# A nanobody on an elongation factor domain

The surface covered by this nanobody lay across several strands and neighboring loops of the target, a translation elongation factor EFTu/EF1A C-terminal domain-containing protein from Strongyloidea. It combined exposed nonpolar side chains with charged residues and backbone groups available for hydrogen bonding.

Target sequence: MKGLGMWMGHIGAVHVTNQIKTELYLLSQEENGRKIGIRSGFTDKLFCSTWDQVARFEIAQELLMPGEHAPATVTLMRNMPFKVGIPFTLRDGGTKQTIARGIVSELLEPVTVEKYNLKKATHHDD

Starting nanobody: QVQLQESGGGLVQAGGSLRLSCAASGRTRSIIAMGWFRQAPGKEREFVAAIHLIFGSTKYVDSVKGRFTISRDNSKNTVYLEMNSLKPEDTAVYYCGASTDLDPDLYDESDYDYWGQGTQVTVSS

Here is the predicted structure of the unmutated complex.
Amino acid sequence: MKGLGMWMGHIGAVHVTNQIKTELYLLSQEENGRKIGIRSGFTDKLFCSTWDQVARFEIAQELLMPGEHAPATVTLMRNMPFKVGIPFTLRDGGTKQTIARGIVSELLEPVTVEKYNLKKATHHDD
Amino acid sequence: QVQLQESGGGLVQAGGSLRLSCAASGRTRSIIAMGWFRQAPGKEREFVAAIHLIFGSTKYVDSVKGRFTISRDNSKNTVYLEMNSLKPEDTAVYYCGASTDLDPDLYDESDYDYWGQGTQVTVSS
């Protein structure tokens, strides 16, 4: 309950950030998932805890097919509370069906996202 | 405080192509997403396509996938809808929308804060 300093958010506790590492599982077609795979730059609505937000995915492999899993880095527009090990789902904006599930594996430092220039989640003022 | 101006509509025969443009002016740096919706006579406005201007992703309604392409110019103040293989069912007034919501639902017209006046697209059989 009392703050002790800035560190309190990193080990086993909630930390506020807009960038995380995850292990992402793309639902198979038999699970009513997508018919085709996804690549880095893919976005859809991420649901976690009591909130949701559009998320952009950078996937550790070229193509993630339905029924596969891979490490992925997630970037959000706004900082949100995360904790290592919490689950999330990804929902297709058109069909509103769950298309992926994942687990947060690592919390990263927040990044500034800028209109027209989010190749590596860099600051806009450059 | 954003104004949107559509252009490029018109009459075209089935199978033809049109390119719609939407130019944004005013406080355009606040725009997070832009999209196209259409309304046929007697029907509700429906989502067609949208682009997230920060993340760069695009989304389409199933009926236009493979035929329509949404894109933006380098300044990101103008969005285009390239419409190919047009069908009579595509006949509608096409509206450009812009969202300043930091987390817009690209498919939901209520998340778009600014709208253009619309441009008529008529596809004859």
């Amino acid at each position: 309950m009392k703050g002790l300093g800035m560190w309190m958010g990193h080990i086993g506790a909630v930390h506020v950030t807009n960038q995380i590492k995850t292990e992402l599982y793309l639902l198979s077609q038999e699970e009513n998932g997508r018919k085709i795979g996804i690549r880095s730059g893919f976005t859809d609505k991420l649901f976690c805890s009591t909130w949701d937000q559009v998320a952009r995915f950078e996937i550790a492999q070229e193509l993630l097919m339905p029924g596969e899993h891979a490490p992925a880095t997630v970037t959000l527009m706004r900082n949100m509370p995360f904790k290592v090990g919490i689950p999330f789902t990804l929902r297709d904006g058109g069909t509103k069906q769950t298309i992926a599930r994942g687990i947060v594996s690592e919390l990263l430092e927040p990044v500034t996202v800028e209109k027209y220039n989010l190749k590596k989640a860099t600051h806009h003022d450059d | 405080q954003v104004q949107l101006q559509e252009s490029g509509g018109g009459l075209v025969q089935a199978g033809g192509s049109l390119r719609l443009s939407c130019a944004a002016s005013g406080r355009t740096r606040s725009i997070i997403a832009m999209g196209w919706f259409r309304q046929a006579p007697g029907k509700e406005r429906e989502f067609v396509a949208a682009i997230h201007l920060i993340f760069g992703s695009t989304k389409y309604v199933d009926s236009v996938k493979g035929r329509f392409t949404i894109s933006r110019d380098n300044s990101k103040n103008t969005v285009y809808l390239e419409m190919n293989s047009l069908k009579p069912e595509d006949t509608a007034v096409y509206y450009c929308g812009a969202s300043t919501d930091l987390d817009p639902d690209l498919y939901d017209e209520s998340d778009y804060d600014y709208w253009g006046q619309g441009t008529q697209v008529t596809v004859s059989s």

All structures were computed, and every binding change reflects a model's prediction for that variant, not a measurement. Numbering runs sequentially along each chain, without an antibody scheme. Each trial made one mutation in the template, meaning the best design up to that point.

## Aromatic contacts in CDR2 and CDR3

Trial 1 changed the binder's Phe55 to Leu, which was predicted to make binding much weaker. The CDR2 ring had nestled among target Thr43, Val54, Arg56, Thr75, Leu76, Met77 and Leu118, and the variant could not be placed reliably. Leucine is also hydrophobic, but probably could not fill a site suited to a broad, flat ring.

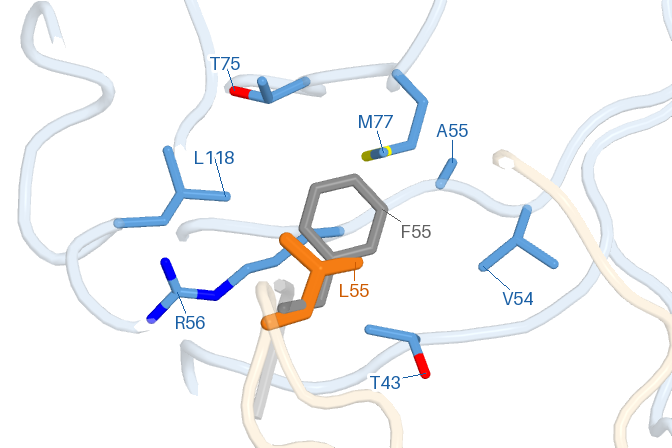
Phe55 to Leu, laid onto the template's pose near target Thr43, Val54, Arg56 and Met77, with the old side chain gray, the new one orange and target residues blue. The close-ups each come from a single predicted structure, whose polar contacts are dashed; the text follows the consensus of the predictions, so the two can differ.

In trial 2, Tyr107 to Ser in CDR3 likely gave a far poorer binder than the template. Tyrosine had rested on target Gly93 and Gly94, and with serine the binding arrangement became uncertain. Glycines leave their backbone exposed, offering a surface that a ring can cover but a short side chain probably cannot reach.

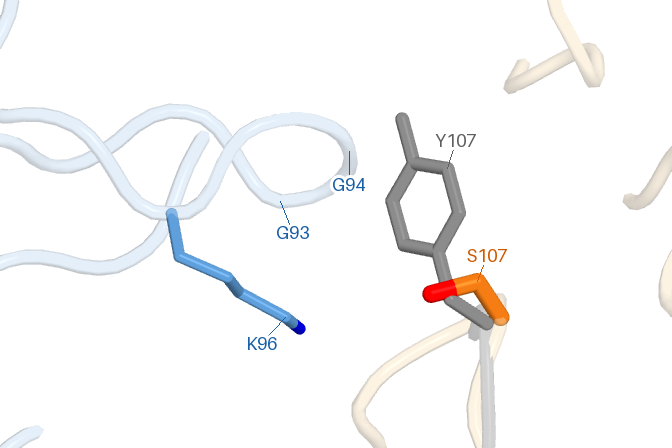
Tyr107 to Ser, overlaid on the template's pose beside target Gly93, Gly94 and Lys96.

## Around target Met77 and Lys115

Carrying Ile31 to Ser, the binder of trial 3 was essentially unchanged in predicted binding. Both residues only grazed target Lys115, so this CDR1 position apparently had little to lose. The template kept isoleucine.

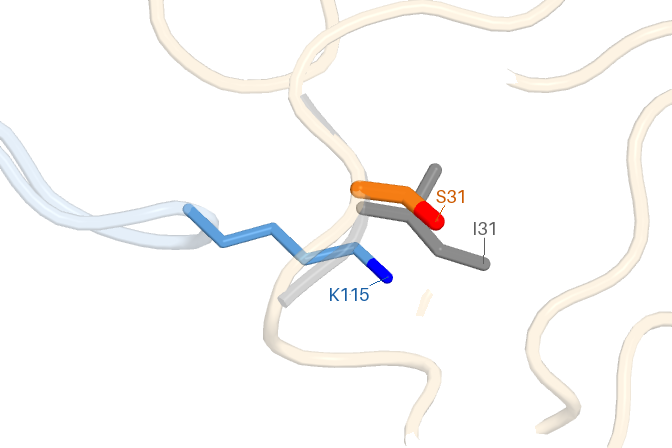
Ile31 to Ser beside target Lys115.

With His52 to Trp in trial 4, the modelled association was strongly disfavored relative to the template. This CDR2 histidine had made only slight contact with target Met77, and the variant had no dependable pose. The larger indole may have crowded the interface or distorted the loop.

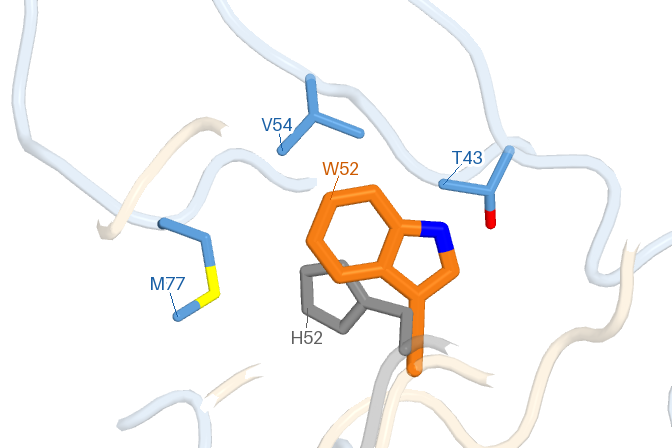
His52 to Trp near target Thr43, Val54 and Met77.

Trial 5, Ile32 to Phe, likely disfavored complex formation by a wide margin. The CDR1 isoleucine had lain against target Met77, whereas the phenylalanine variant could not be positioned with confidence. Aromatic rings often pair well with methionine, but this spot may have lacked room for one.

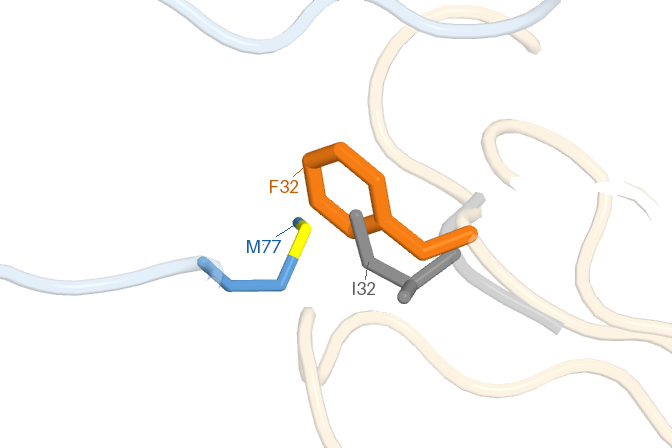
Ile32 to Phe, superimposed on the template's pose next to target Met77.

## The charged patch under CDR3 and the CDR1 edge

In trial 6, Asp103 to Gly would, on this prediction, make binding weaker. The CDR3 aspartate had formed salt bridges with target Lys45 and Arg78, touched Gln53 and hydrogen-bonded to the backbone of Val54, although it also sat near the like-charged Asp52. The variant's placement was unreliable. Glycine could supply none of those side-chain interactions and may have loosened the loop.

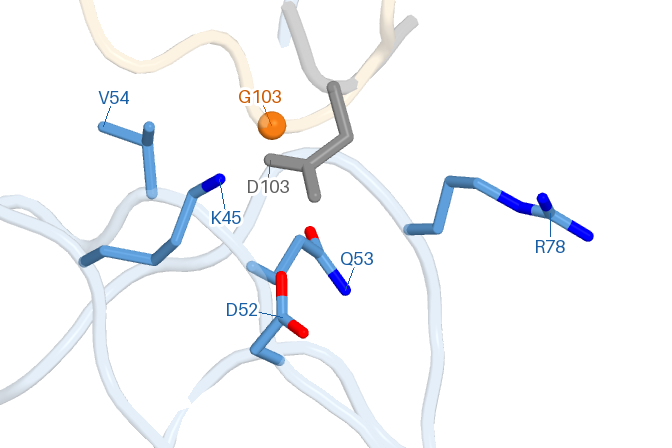
Asp103 to Gly among target Lys45, Asp52, Gln53, Val54 and Arg78.

Arg29 to Tyr in CDR1, trial 7, likely produced a poorer binder than the template. Arginine had merely brushed target Lys115, and no convincing pose emerged with tyrosine. So slight a contact did not explain the loss.

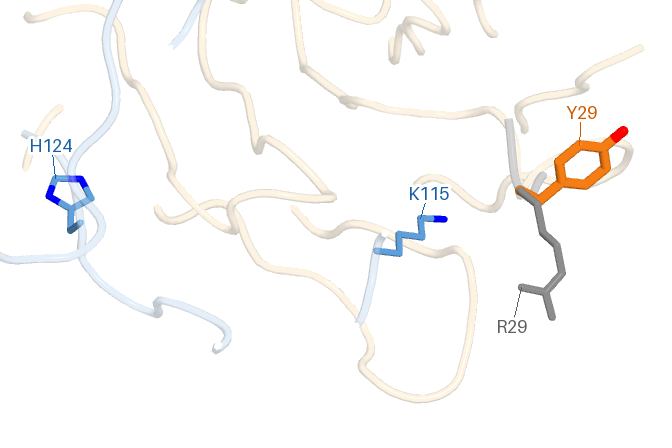
Arg29 to Tyr near target Lys115 and His124.

Carrying Asp103 to Ile, the binder of trial 8 was impaired in predicted binding, and its position on the target was uncertain. Isoleucine restored the bulk that glycine lacked but could form neither salt bridges nor side-chain hydrogen bonds. This suggested that the site needed a polar group.

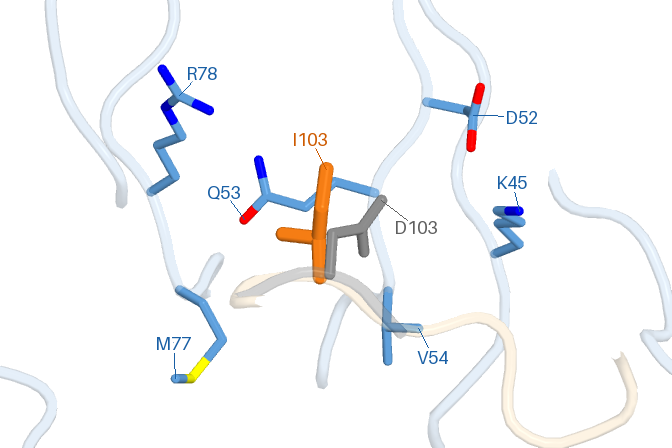
Asp103 to Ile near target Lys45, Asp52, Val54 and Arg78.

With Asp103 to Asn in trial 9, the computed association was strongly favored over the template. The salt bridges disappeared, but asparagine lay against target Lys45 and Gln53, kept the hydrogen bond to the Val54 backbone, and bonded to both the side chain and backbone of Asp52. Binder Phe55 also reached target Val113.

The amide, which can donate hydrogen bonds, seems to have turned a repulsive neighbor into a partner. Glycine and isoleucine had also removed the charge, so neutrality alone was not enough. Asn103 entered the template.

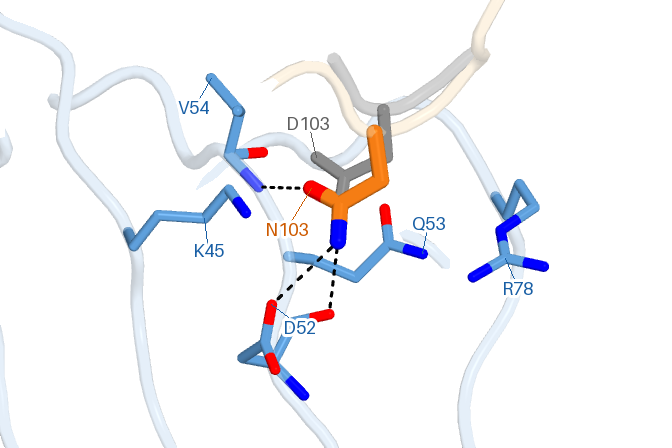
Asp103 to Asn among target Lys45, Asp52, Gln53, Val54 and Arg78.

## Beside target Thr43 and Lys96

Trial 10, Ser57 to Glu in CDR2, likely disfavored complex formation. Serine had both touched and hydrogen-bonded to target Thr43. Glutamate kept only the packing, and the binder shifted, bringing its Phe55 against target Ala55. A long, charged side chain may have been difficult to accommodate so close to the strand.

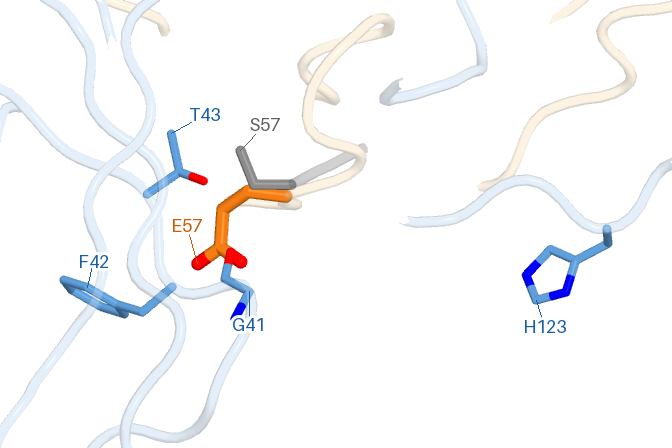
Ser57 to Glu near target Gly41, Phe42, Thr43 and His123.

In trial 11, Asp105 to Ile was predicted to make binding weaker. This CDR3 position traded a salt bridge with target Lys96 for packing against Lys45 and Gly93. Meanwhile, binder Asn103 lost its contact with target Lys45 and its bond to the Asp52 side chain. The new packing apparently could not repay these losses.

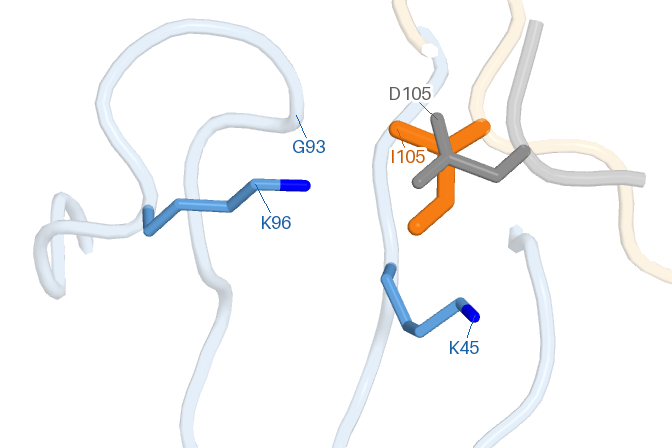
Asp105 to Ile near target Lys45, Gly93 and Lys96.

Ser57 to Ala, trial 12, likely made a better binder than the template. Alanine still touched target Thr43, without the hydrogen bond. Binder Phe55 exchanged target Val113 for Ala55, while binder Thr58 and Tyr60 met Thr122 and His124 in the target's C-terminal tail. Since glutamate and alanine both gave up the hydrogen bond, their opposite outcomes probably reflected size or charge. Ala57 was carried forward with Asn103.

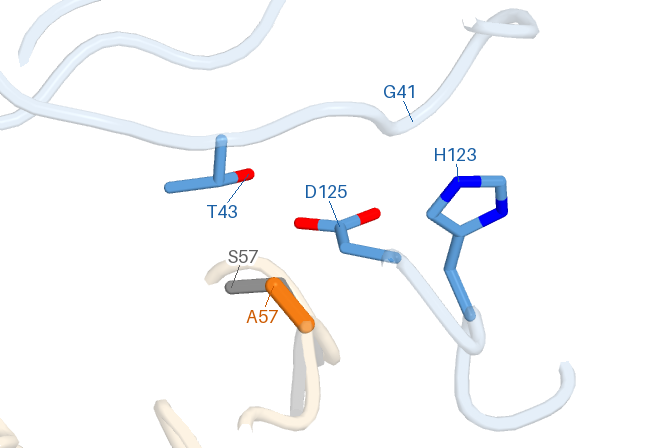
Ser57 to Ala near target Gly41, Thr43, His123 and Asp125.

## The CDR2 turn and the CDR3 flank

Carrying Ile54 to Pro, the binder of trial 13 was improved in predicted binding. Isoleucine had touched target Met77, Val113, Glu114 and Lys115, of which proline retained Met77 and Lys115. Binder His52 gained target Val54 and binder Phe55 regained Val113, while binder Ile32 left Met77. Proline restricts the backbone and may have held the turn in a shape that seated its neighbors better. Pro54 joined the template.

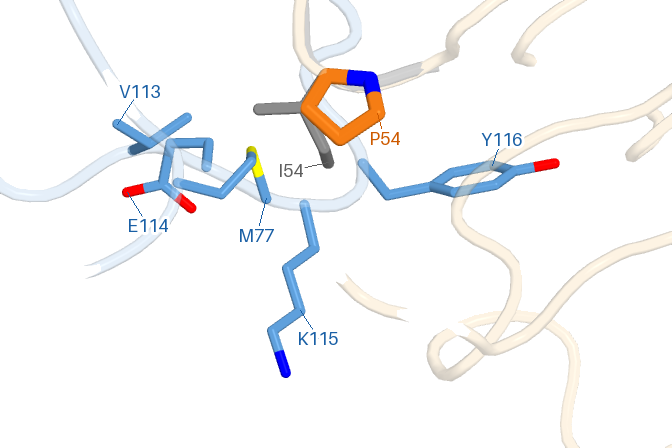
Ile54 to Pro beside target Met77, Val113, Glu114 and Lys115.

With Gly56 to Val in trial 14, the modelled association was on par with the template. A backbone hydrogen bond to target His123 gave way to packing on Leu118, and binder Tyr60 lost contact with target Asp126. Gain and losses may have roughly cancelled, and glycine stayed.

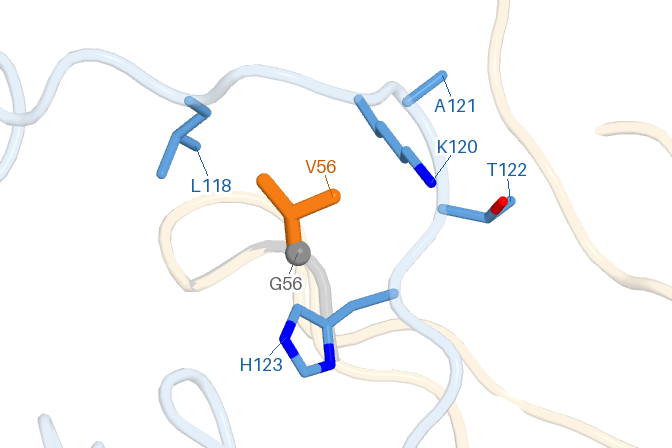
Gly56 to Val near target Leu118, Thr122 and His123.

Trial 15, Tyr107 to Asp, likely disfavored complex formation strongly. Unlike the ring on target Gly93 and Gly94, aspartate found no lasting contact. Binder Asp105 gained a salt bridge with target Lys45, but CDR2 suffered: Phe55 and Lys59 lost their contacts with target Thr43, and Gly56 lost its bond to His123. Together with the serine result, this suggested that the ring helped to seat the whole binder.

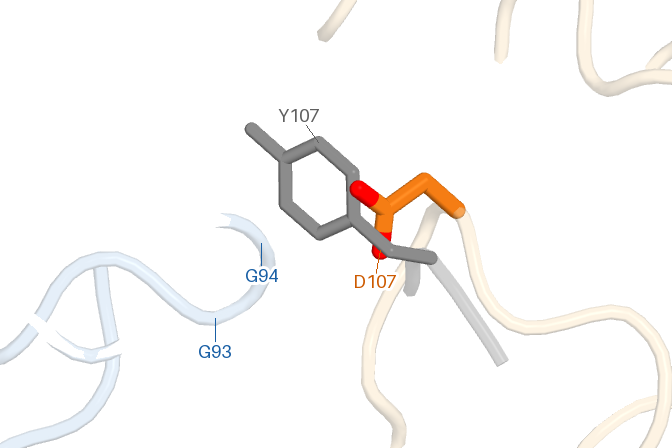
Tyr107 to Asp beside target Gly93 and Gly94.

In trial 16, Phe55 to Pro would, on this prediction, make binding much weaker. The ring had spanned target Thr43, Val54 to Arg56, Thr75 to Met77 and Val113, and without it no trustworthy pose was found. Proline had suited the adjacent position, but here, like leucine, it probably left the site underfilled.

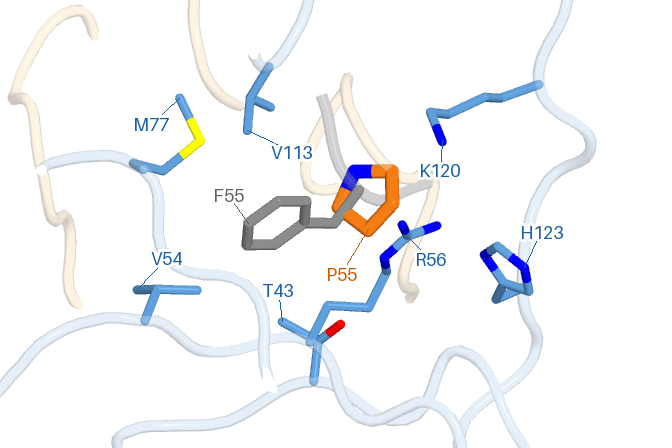
Phe55 to Pro, laid onto the template's pose near target Thr43, Val54, Arg56 and Met77.

Gly56 to Ser, trial 17, likely left the binder on par with the template. The backbone bond to target His123 survived, as it needs no particular side chain, although binder Tyr60 again lost target Asp126. The template kept glycine.

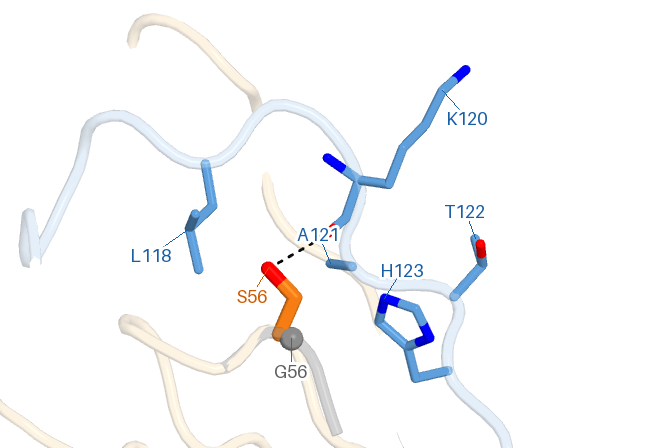
Gly56 to Ser near target Leu118, Thr122 and His123.

## What the target wants from a binder

The best design combined Asp103 to Asn, Ser57 to Ala and Ile54 to Pro. It had a confidently modelled interface and was predicted to bind far better than the starting nanobody.

Final nanobody: QVQLQESGGGLVQAGGSLRLSCAASGRTRSIIAMGWFRQAPGKEREFVAAIHLPFGATKYVDSVKGRFTISRDNSKNTVYLEMNSLKPEDTAVYYCGASTDLNPDLYDESDYDYWGQGTQVTVSS

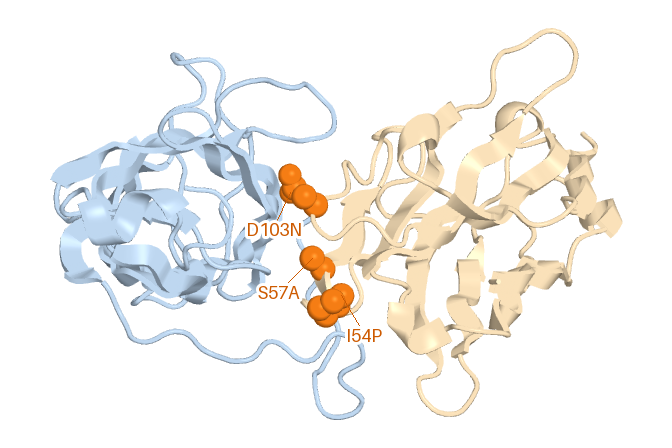
The whole final complex, with the target pale blue, the binder pale orange and the side chains that differ from the start as orange spheres.

The predictions favored two aromatic anchors on the binder: Phe55 in the site around target Val54 and Met77, and Tyr107 over target Gly93 and Gly94. In CDR3, they favored a neutral amide at 103, able to bond with target Asp52 and the Val54 backbone, and an acid at 105 facing target Lys96.

In CDR2, they favored proline at 54 and a small alanine at 57 against target Thr43. Binder residues 58 to 60 and Lys65 also engaged the target's tail, with Lys59 pairing with Asp44 and Asp125, but these positions were never varied. Binder positions 31 and 56 tolerated the substitutions tried.

The predictions argued against shrinking either anchor, placing larger rings at binder positions 32 or 52, or introducing tyrosine at 29, glutamate at 57, glycine at 103, or isoleucine at 103 or 105.